User: The target is catechol 2,3-dioxygenase from Cohnella.

Target sequence: MTYRIHIALNVSDVAASAEFYARLLGSPPDKRSEGFAKFEPAGIALNLALIQRGETARPASGHGDINHLGLQQRSAEEVRAEAARLREAGLAPVPDVSLSGEERVLLYDPDGNEWEIFYATALRAPQAPDAPTSQEERDRPRGAGETEPDGSRRAGRD

Starting minibinder: MSSPIEIIKEAFEKAKKSGKDLAIRLKTEDGNVYILYKAADLIMILKRDGSHSEKKIIADNAKDLTAEEVVEKVKKAIGGKEIIEAEVLNPIDQ

Folding the sequences together gives this model.
Amino acid sequence: MTYRIHIALNVSDVAASAEFYARLLGSPPDKRSEGFAKFEPAGIALNLALIQRGETARPASGHGDINHLGLQQRSAEEVRAEAARLREAGLAPVPDVSLSGEERVLLYDPDGNEWEIFYATALRAPQAPDAPTSQEERDRPRGAGETEPDGSRRAGRD
Amino acid sequence: MSSPIEIIKEAFEKAKKSGKDLAIRLKTEDGNVYILYKAADLIMILKRDGSHSEKKIIADNAKDLTAEEVVEKVKKAIGGKEIIEAEVLNPIDQ
């Protein structure tokens, strides 16, 4: 994959939304200016922008826009741990009815955008974004193991 | 000890004072309904019955509402059904 997901949200109050998303994503915004905030969280292949539109950021019904957004976890245990973290951060995750093999909690941002934090057995597990790519580098011929910068061995250049 | 209505009122006032989000589960005669309060002024009702159900914004000026006005909006949104229990899902002083 050679790209990251970029999402730009219209928000009524960028200060309130930046606080919500800092708690959801676990880090402060990477850029903040008047009427604008941007998040590039570590561990998530996401570039999230918040653009202040005042009262016009909320469609009349909340239908016909994005139905929901989600953060897929690798296990039901991870969903429960994330829900606990979110509560400690001052958010209010709501339990959802789980079908067999699923675990879900819901959050709503200050404009009513739904986020689900979820696990489902039938879905491909998300990859760890901080996982090293060292297996490919270490598996190059001529060199067993990663020896740089310790200096004892180098991966081959085939 | 406290009635469901008093639980809703007290939780709403605590959330307003603290600026924190609030989620309350209401048990009604037709099942569970969730009140979601966002410090940025939004109150939503989420109705769940075993699958994804509807969400509805019932106020977008929550900072200007009294606890009594919030309860009245909740009662209208659930069609006058009896509220049997209320449980705060994220106790603010806990």

All structures and binding outcomes here are computed predictions, not experimental measurements.

What happens to the binder with lysine in place of Leu36?

Expert: Predicted binding is reduced. Leu36 sits on the binder's second strand and rests against the target's Val94 and Tyr108, while the mutant has no reliable docked pose. A charged side chain is probably a poor match for these largely nonpolar partners. The starting design remains the running best.

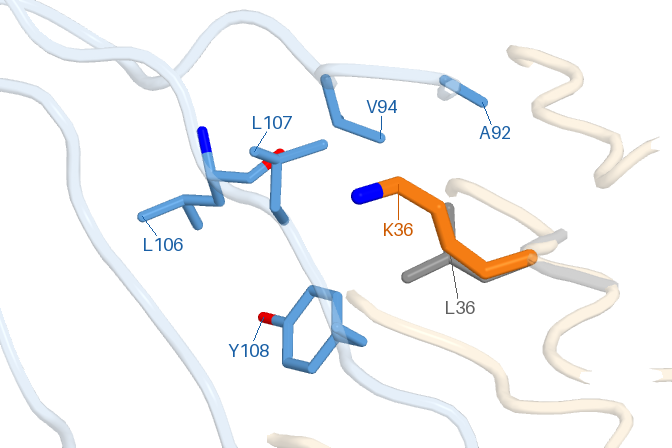
Lysine in place of Leu36, overlaid on the earlier pose near target Val94 and Tyr108, with the old side chain gray, the new one orange and target residues blue. These views use one predicted model apiece and draw its polar contacts as dashes; the text follows the consensus of the predictions, so the two can differ.

User: What about glutamine in place of Asp60, with valine in place of Asn90?

Expert: The pair is expected to reduce affinity. Both are binder loop residues: Asp60 grazes target Arg58, and Asn90 lies against target Ala92. The mutant cannot be placed with confidence. Losing a negative charge near the arginine could matter, as could putting a branched side chain in the loop, but the effects cannot be separated.

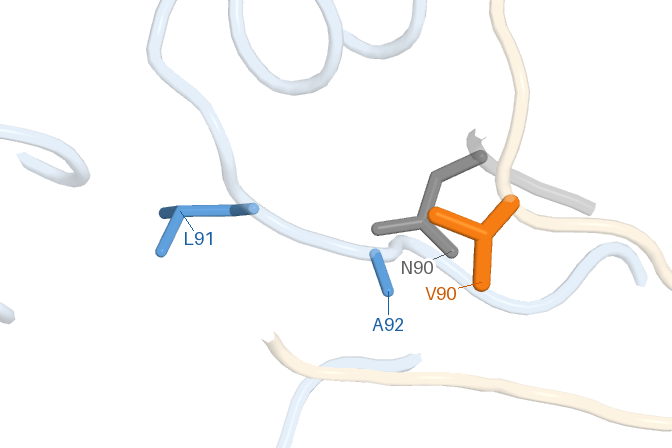
Valine in place of Asn90, near target Leu91 and Ala92.

User: And glutamate in place of Lys55, plus methionine in place of Asn90?

Expert: Predicted binding is reduced here too, and the docking becomes uncertain. Lys55, on the binder's fourth strand, leans on target Tyr108 and forms a salt bridge with target Glu114. Glutamate would turn that attraction into repulsion, although the swap at Asn90, beside target Ala92, may contribute.

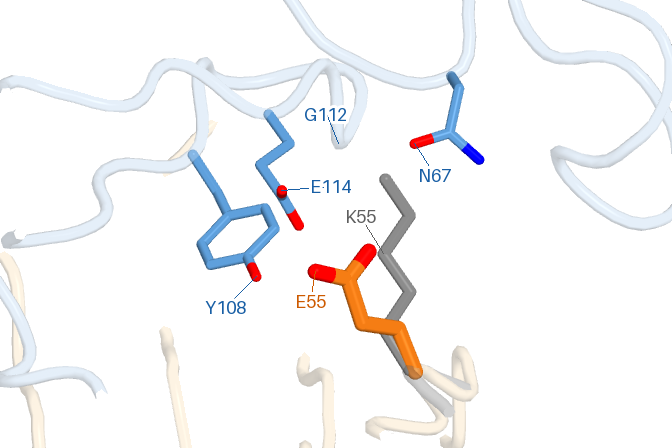
Glutamate in place of Lys55, overlaid on the earlier pose near target Tyr108 and Glu114.

User: How does the binder fare with leucine in place of Met44 and tryptophan in place of Leu46?

Expert: These swaps are expected to reduce affinity. Both original residues extend from the third strand onto target Tyr108, and no convincing complex emerges without them. The replacements are still hydrophobic, so shape is the likelier problem: leucine is less adaptable than methionine, and tryptophan needs much more room than leucine.

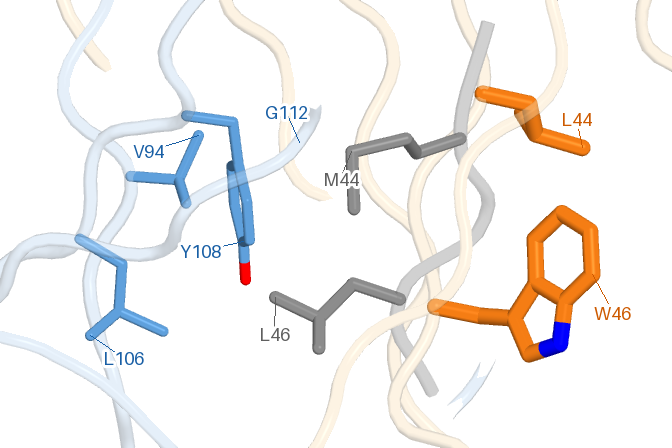
Leucine in place of Met44 and tryptophan in place of Leu46, near target Val94 and Tyr108.

User: Suppose the mutant has arginine in place of Ala23, and phenylalanine in place of both Lys55 and Leu89?

Expert: Predicted binding is reduced, with no dependable pose. Ala23, on the first strand, brushes target Ala92 and Val94, and loop residue Leu89 brushes target Arg87 and Pro95. Larger side chains might crowd these spots, and phenylalanine cannot keep Lys55's salt bridge to target Glu114. No single swap can be blamed.

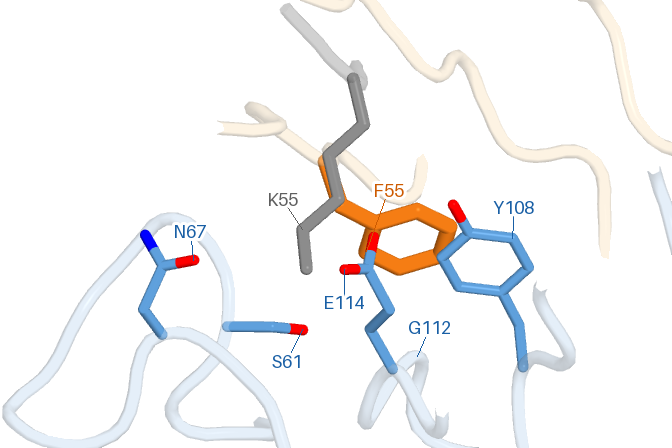
Phenylalanine in place of Lys55, near target Tyr108 and Glu114.

User: What does aspartate in place of Glu54 do?

Expert: It leaves predicted binding essentially unchanged. Glu54, on the fourth strand, has no lasting contact with the target, and the shorter aspartate only just reaches target His63. Keeping the charge at the fringe of the interface seems to matter little. The starting design is still the running best.

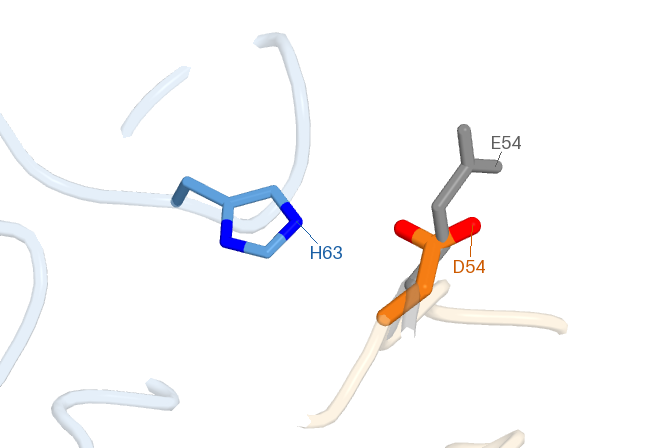
Aspartate in place of Glu54, near target His63.

User: What about tyrosine in place of Lys38, methionine in place of Ala40 and valine in place of Lys55?

Expert: Predicted binding is about the same, though the binder shifts on the target. On the second strand, Lys38's packing and hydrogen bond with target Tyr108 disappear, and tyrosine finds no stable partner. Loop residue Met40 keeps alanine's contact with target Pro110 and adds Ala16. Val55 gives up the salt bridge but meets target Gly62, His63 and Tyr108.

Elsewhere, binder Tyr34 and Leu36 leave target Val94, while binder Tyr37 gains a hydrogen bond to the backbone of target Ala92. Gains and losses appear to cancel, and the swaps are not kept.

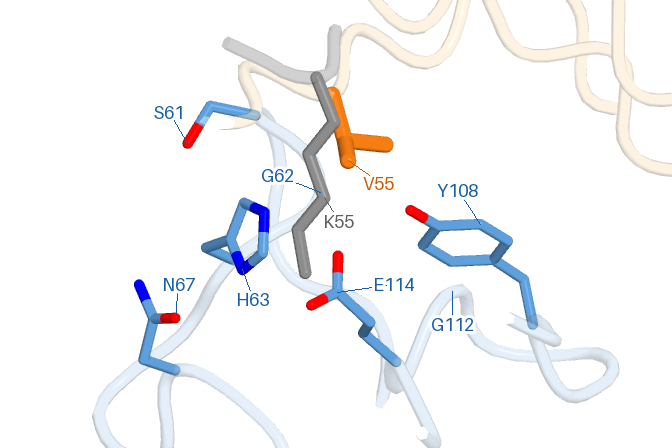
Valine in place of Lys55, near target Gly62, His63 and Tyr108.

User: And arginine in place of Lys20, with glutamate in place of Tyr34?

Expert: This mutant is expected to have reduced affinity, and its position on the target is unresolved. Loop residue Lys20 only skims target Gly90, whereas Tyr34, on the second strand, covers target Val94 and Pro95. Trading an aromatic ring for a charge on that nonpolar patch is the likelier cause, though it is not tested alone.

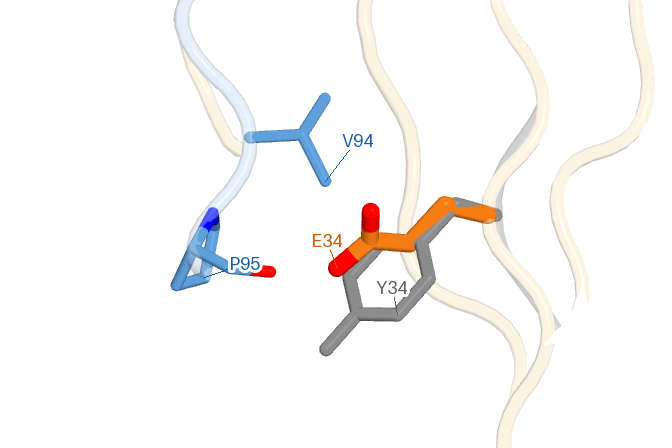
Glutamate in place of Tyr34, overlaid on the earlier pose near target Val94 and Pro95.

User: What comes of phenylalanine in place of Asp21?

Expert: Predicted binding is reduced. Asp21 sits in a binder loop, lightly touching target Gly90, Leu91 and Ala92, and the mutant yields no trustworthy pose. Such faint contacts do not explain the loss well. The ring may be too bulky, or aspartate may help shape its own loop.

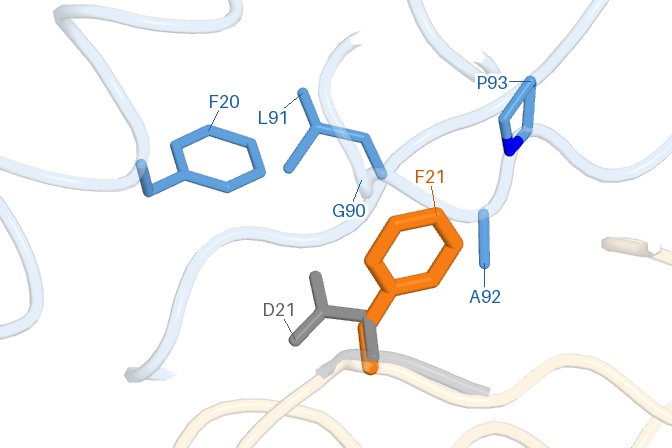
Phenylalanine in place of Asp21, overlaid on the earlier pose near target Gly90, Leu91 and Ala92.

User: How about valine in place of Ala23 and asparagine in place of Lys55?

Expert: The pair is expected to enhance affinity greatly, and this mutant becomes the running best. Val23 presses on target Ala92 and Val94, which alanine only brushes. Asn55 exchanges lysine's packing on target Tyr108 and salt bridge to Glu114 for contact with target Gly62 and His63.

The binder also shifts. Its Tyr34 and Leu36 release target Val94 as Ile35 takes over, its Lys20 settles on target Gly90, and its Tyr37 hydrogen-bonds to the backbone of target Ala92. The new seating may help, but a similar shift accompanies Val55 without any gain, so it is not the whole explanation.

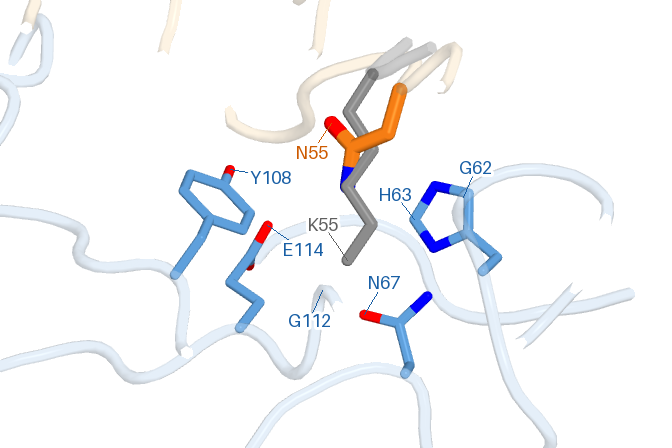
Asparagine in place of Lys55, near target Gly62, His63 and Tyr108.

User: From there, what about tryptophan in place of Tyr37 and glutamine in place of His52?

Expert: Predicted binding is sharply reduced, and no clear pose remains. Tyr37, on the second strand, lies against target Ala92, Val94 and Tyr108 and hydrogen-bonds to the backbones of Ala92 and Tyr108. His52, on the fourth strand, makes no persistent contact. Suspicion therefore falls on tryptophan, which is larger than tyrosine and lacks its hydroxyl.

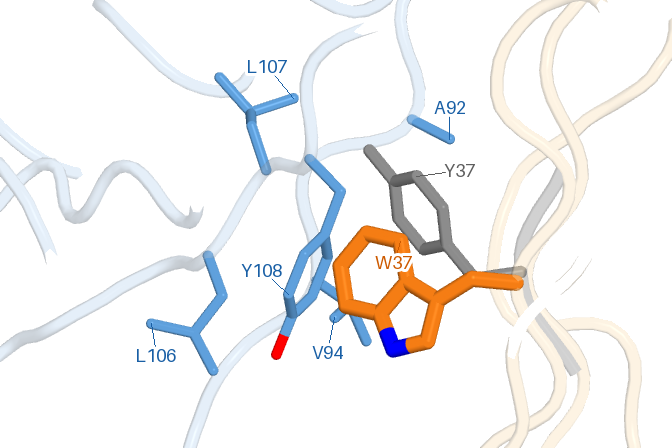
Tryptophan in place of Tyr37, near target Ala92, Val94 and Tyr108.

User: What if alanine goes back in place of Val23?

Expert: Predicted binding is improved, making this the running best. Alanine again barely reaches target Ala92 and Val94, but binder Tyr37 gains target Leu107 and binder Leu89 gains target Val94, while binder Pro91 loses target Arg87. The smaller residue may let its neighbors settle closer. Asn55 is now the only difference from the start, so it accounts for the predicted gain so far.

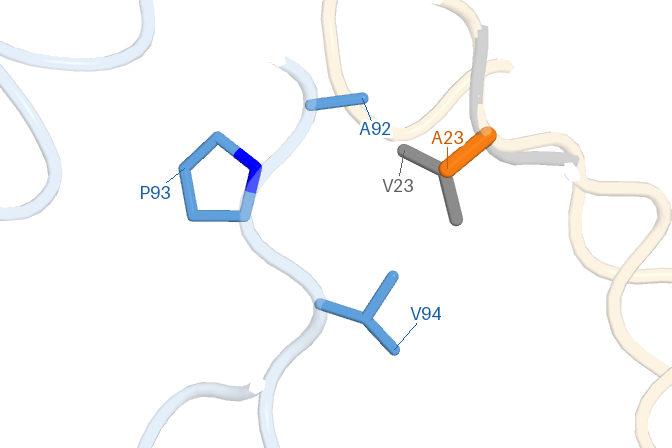
Alanine in place of Val23, near target Ala92 and Val94.

User: And valine in place of Ala39?

Expert: This swap is expected to reduce affinity severely. Ala39, on the second strand, is in glancing contact with target Tyr108, Asp109 and Pro110, and the mutant has no credible docking. Valine's extra bulk may be hard to accommodate with the rest of the binder as it stands.

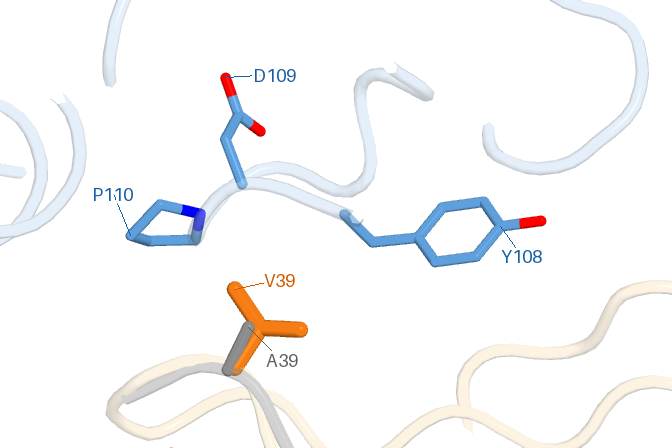
Valine in place of Ala39, overlaid on the earlier pose near target Tyr108, Asp109 and Pro110.

User: What about valine in place of Ala39 together with aspartate in place of Glu54 and lysine in place of Asn55?

Expert: Predicted binding is improved, and all three swaps enter the running best. Val39 now nestles against target Phe20, Asp109 and Pro110, and Asp54 grazes target His63. Where Asn55 has only faint contacts, Lys55 hydrogen-bonds to the backbones of target Gly62 and Gly112, bonds to His63 through its own backbone, and rests on His63 and Tyr108. Binder Arg48 loses a hydrogen bond to target Tyr108.

Since valine alone is strongly disfavored, its fit seems to depend on Asp54, Lys55 or both. The contacts do not show why.

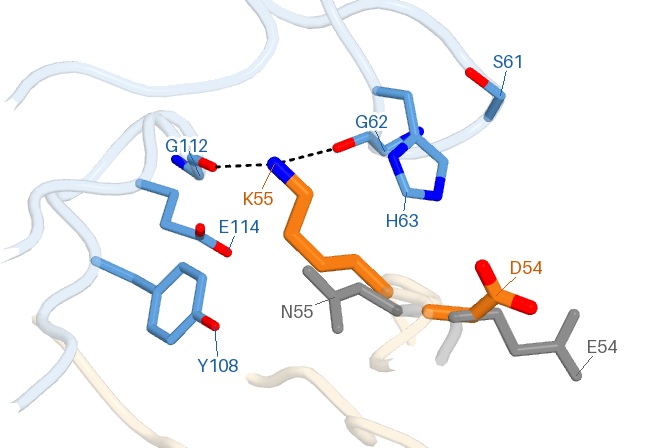
Lysine in place of Asn55 and aspartate in place of Glu54, near target Gly62, His63 and Gly112.

User: What happens with threonine in place of Leu89?

Expert: Predicted binding is reduced. Leu89 reaches from its loop onto target Val94, whereas the shorter, more polar threonine merely skims target Arg87. Farther away, binder Leu42 loses target Arg58, and binder Lys55 and Ile57 lose their hydrogen bond and packing, respectively, with target Gly62. Leucine may thus help steady the whole interface, and it stays.

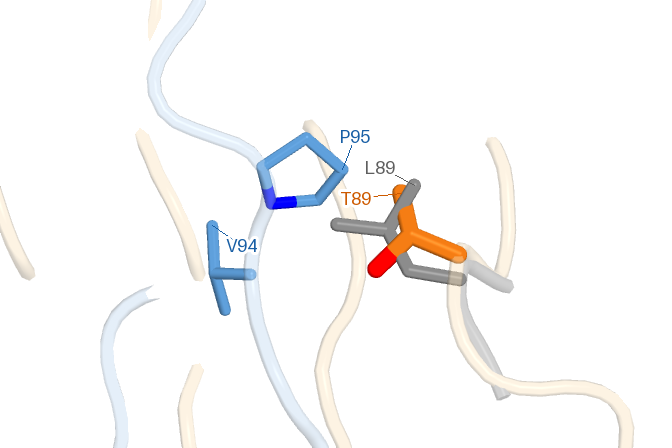
Threonine in place of Leu89, near target Val94 and Pro95.

User: And histidine in place of Lys20, phenylalanine in place of Leu22 and lysine in place of Met44?

Expert: Together they are expected to reduce affinity substantially, leaving the pose undetermined. Lys20 rests on target Gly90, first-strand Leu22 scarcely meets target Ala92, and Met44 lies across target Tyr108 and Gly112. Burying a charge at position 44 is a plausible cause, but the other swaps could also disturb the fit.

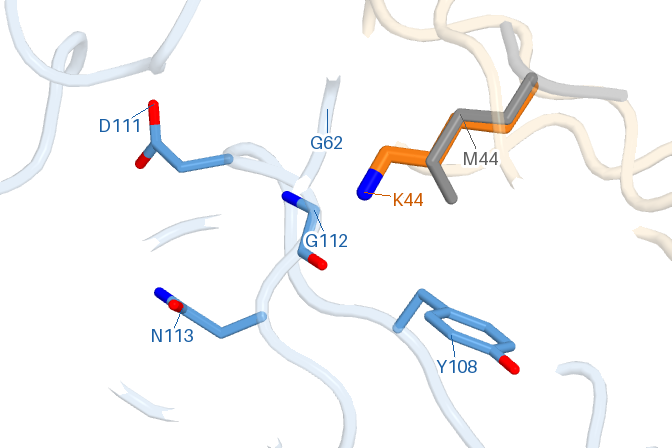
Lysine in place of Met44, overlaid on the earlier pose near target Tyr108 and Gly112.

User: Which design is best overall, and what does this target want from a binder?

Expert: The best differs from the start only by valine in place of Ala39 and aspartate in place of Glu54. Its predicted binding is greatly improved, and its modelled interface is confident.

Final sequence: MSSPIEIIKEAFEKAKKSGKDLAIRLKTEDGNVYILYKVADLIMILKRDGSHSDKKIIADNAKDLTAEEVVEKVKKAIGGKEIIEAEVLNPIDQ

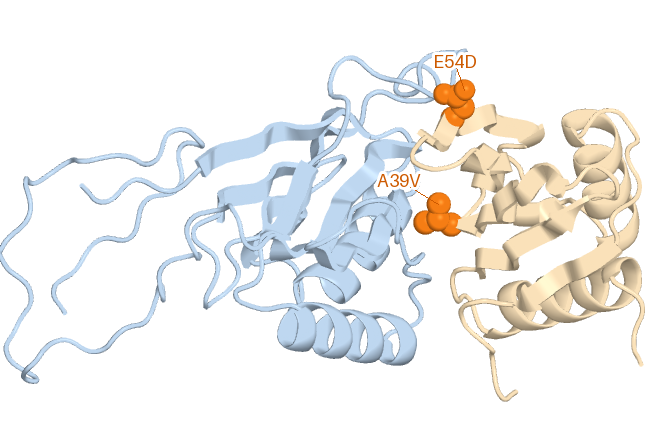
The whole final complex, with the target pale blue, the binder pale orange and side chains that differ from the start as orange spheres.

The predictions favor a snug, largely hydrophobic surface around target Tyr108 and Val94. Binder Tyr37 spans both and supplies hydrogen bonds to the target's backbone. Binder Met44 and Leu46 cover Tyr108, binder Ile35 and Leu89 cover Val94, and binder Val39, Ala40 and Leu42 meet target Pro110.

Polar binder residues complete the interface. Arg48 pairs with target Asp96, Asp60 pairs with target Arg58, and Asp21 bonds backbone to backbone with target Gly90. Position 55 depends on context: asparagine is favored in the starting sequence, while lysine works alongside Val39 and Asp54.

On the binder, the predictions favor alanine over valine at 23 and disfavor lysine at 36, phenylalanine at 21, threonine at 89, and valine at 39 without its companion swaps. Less certainly, since these swaps come in groups, they argue against tryptophan at 37 or 46, glutamate at 34 or 55, and lysine at 44.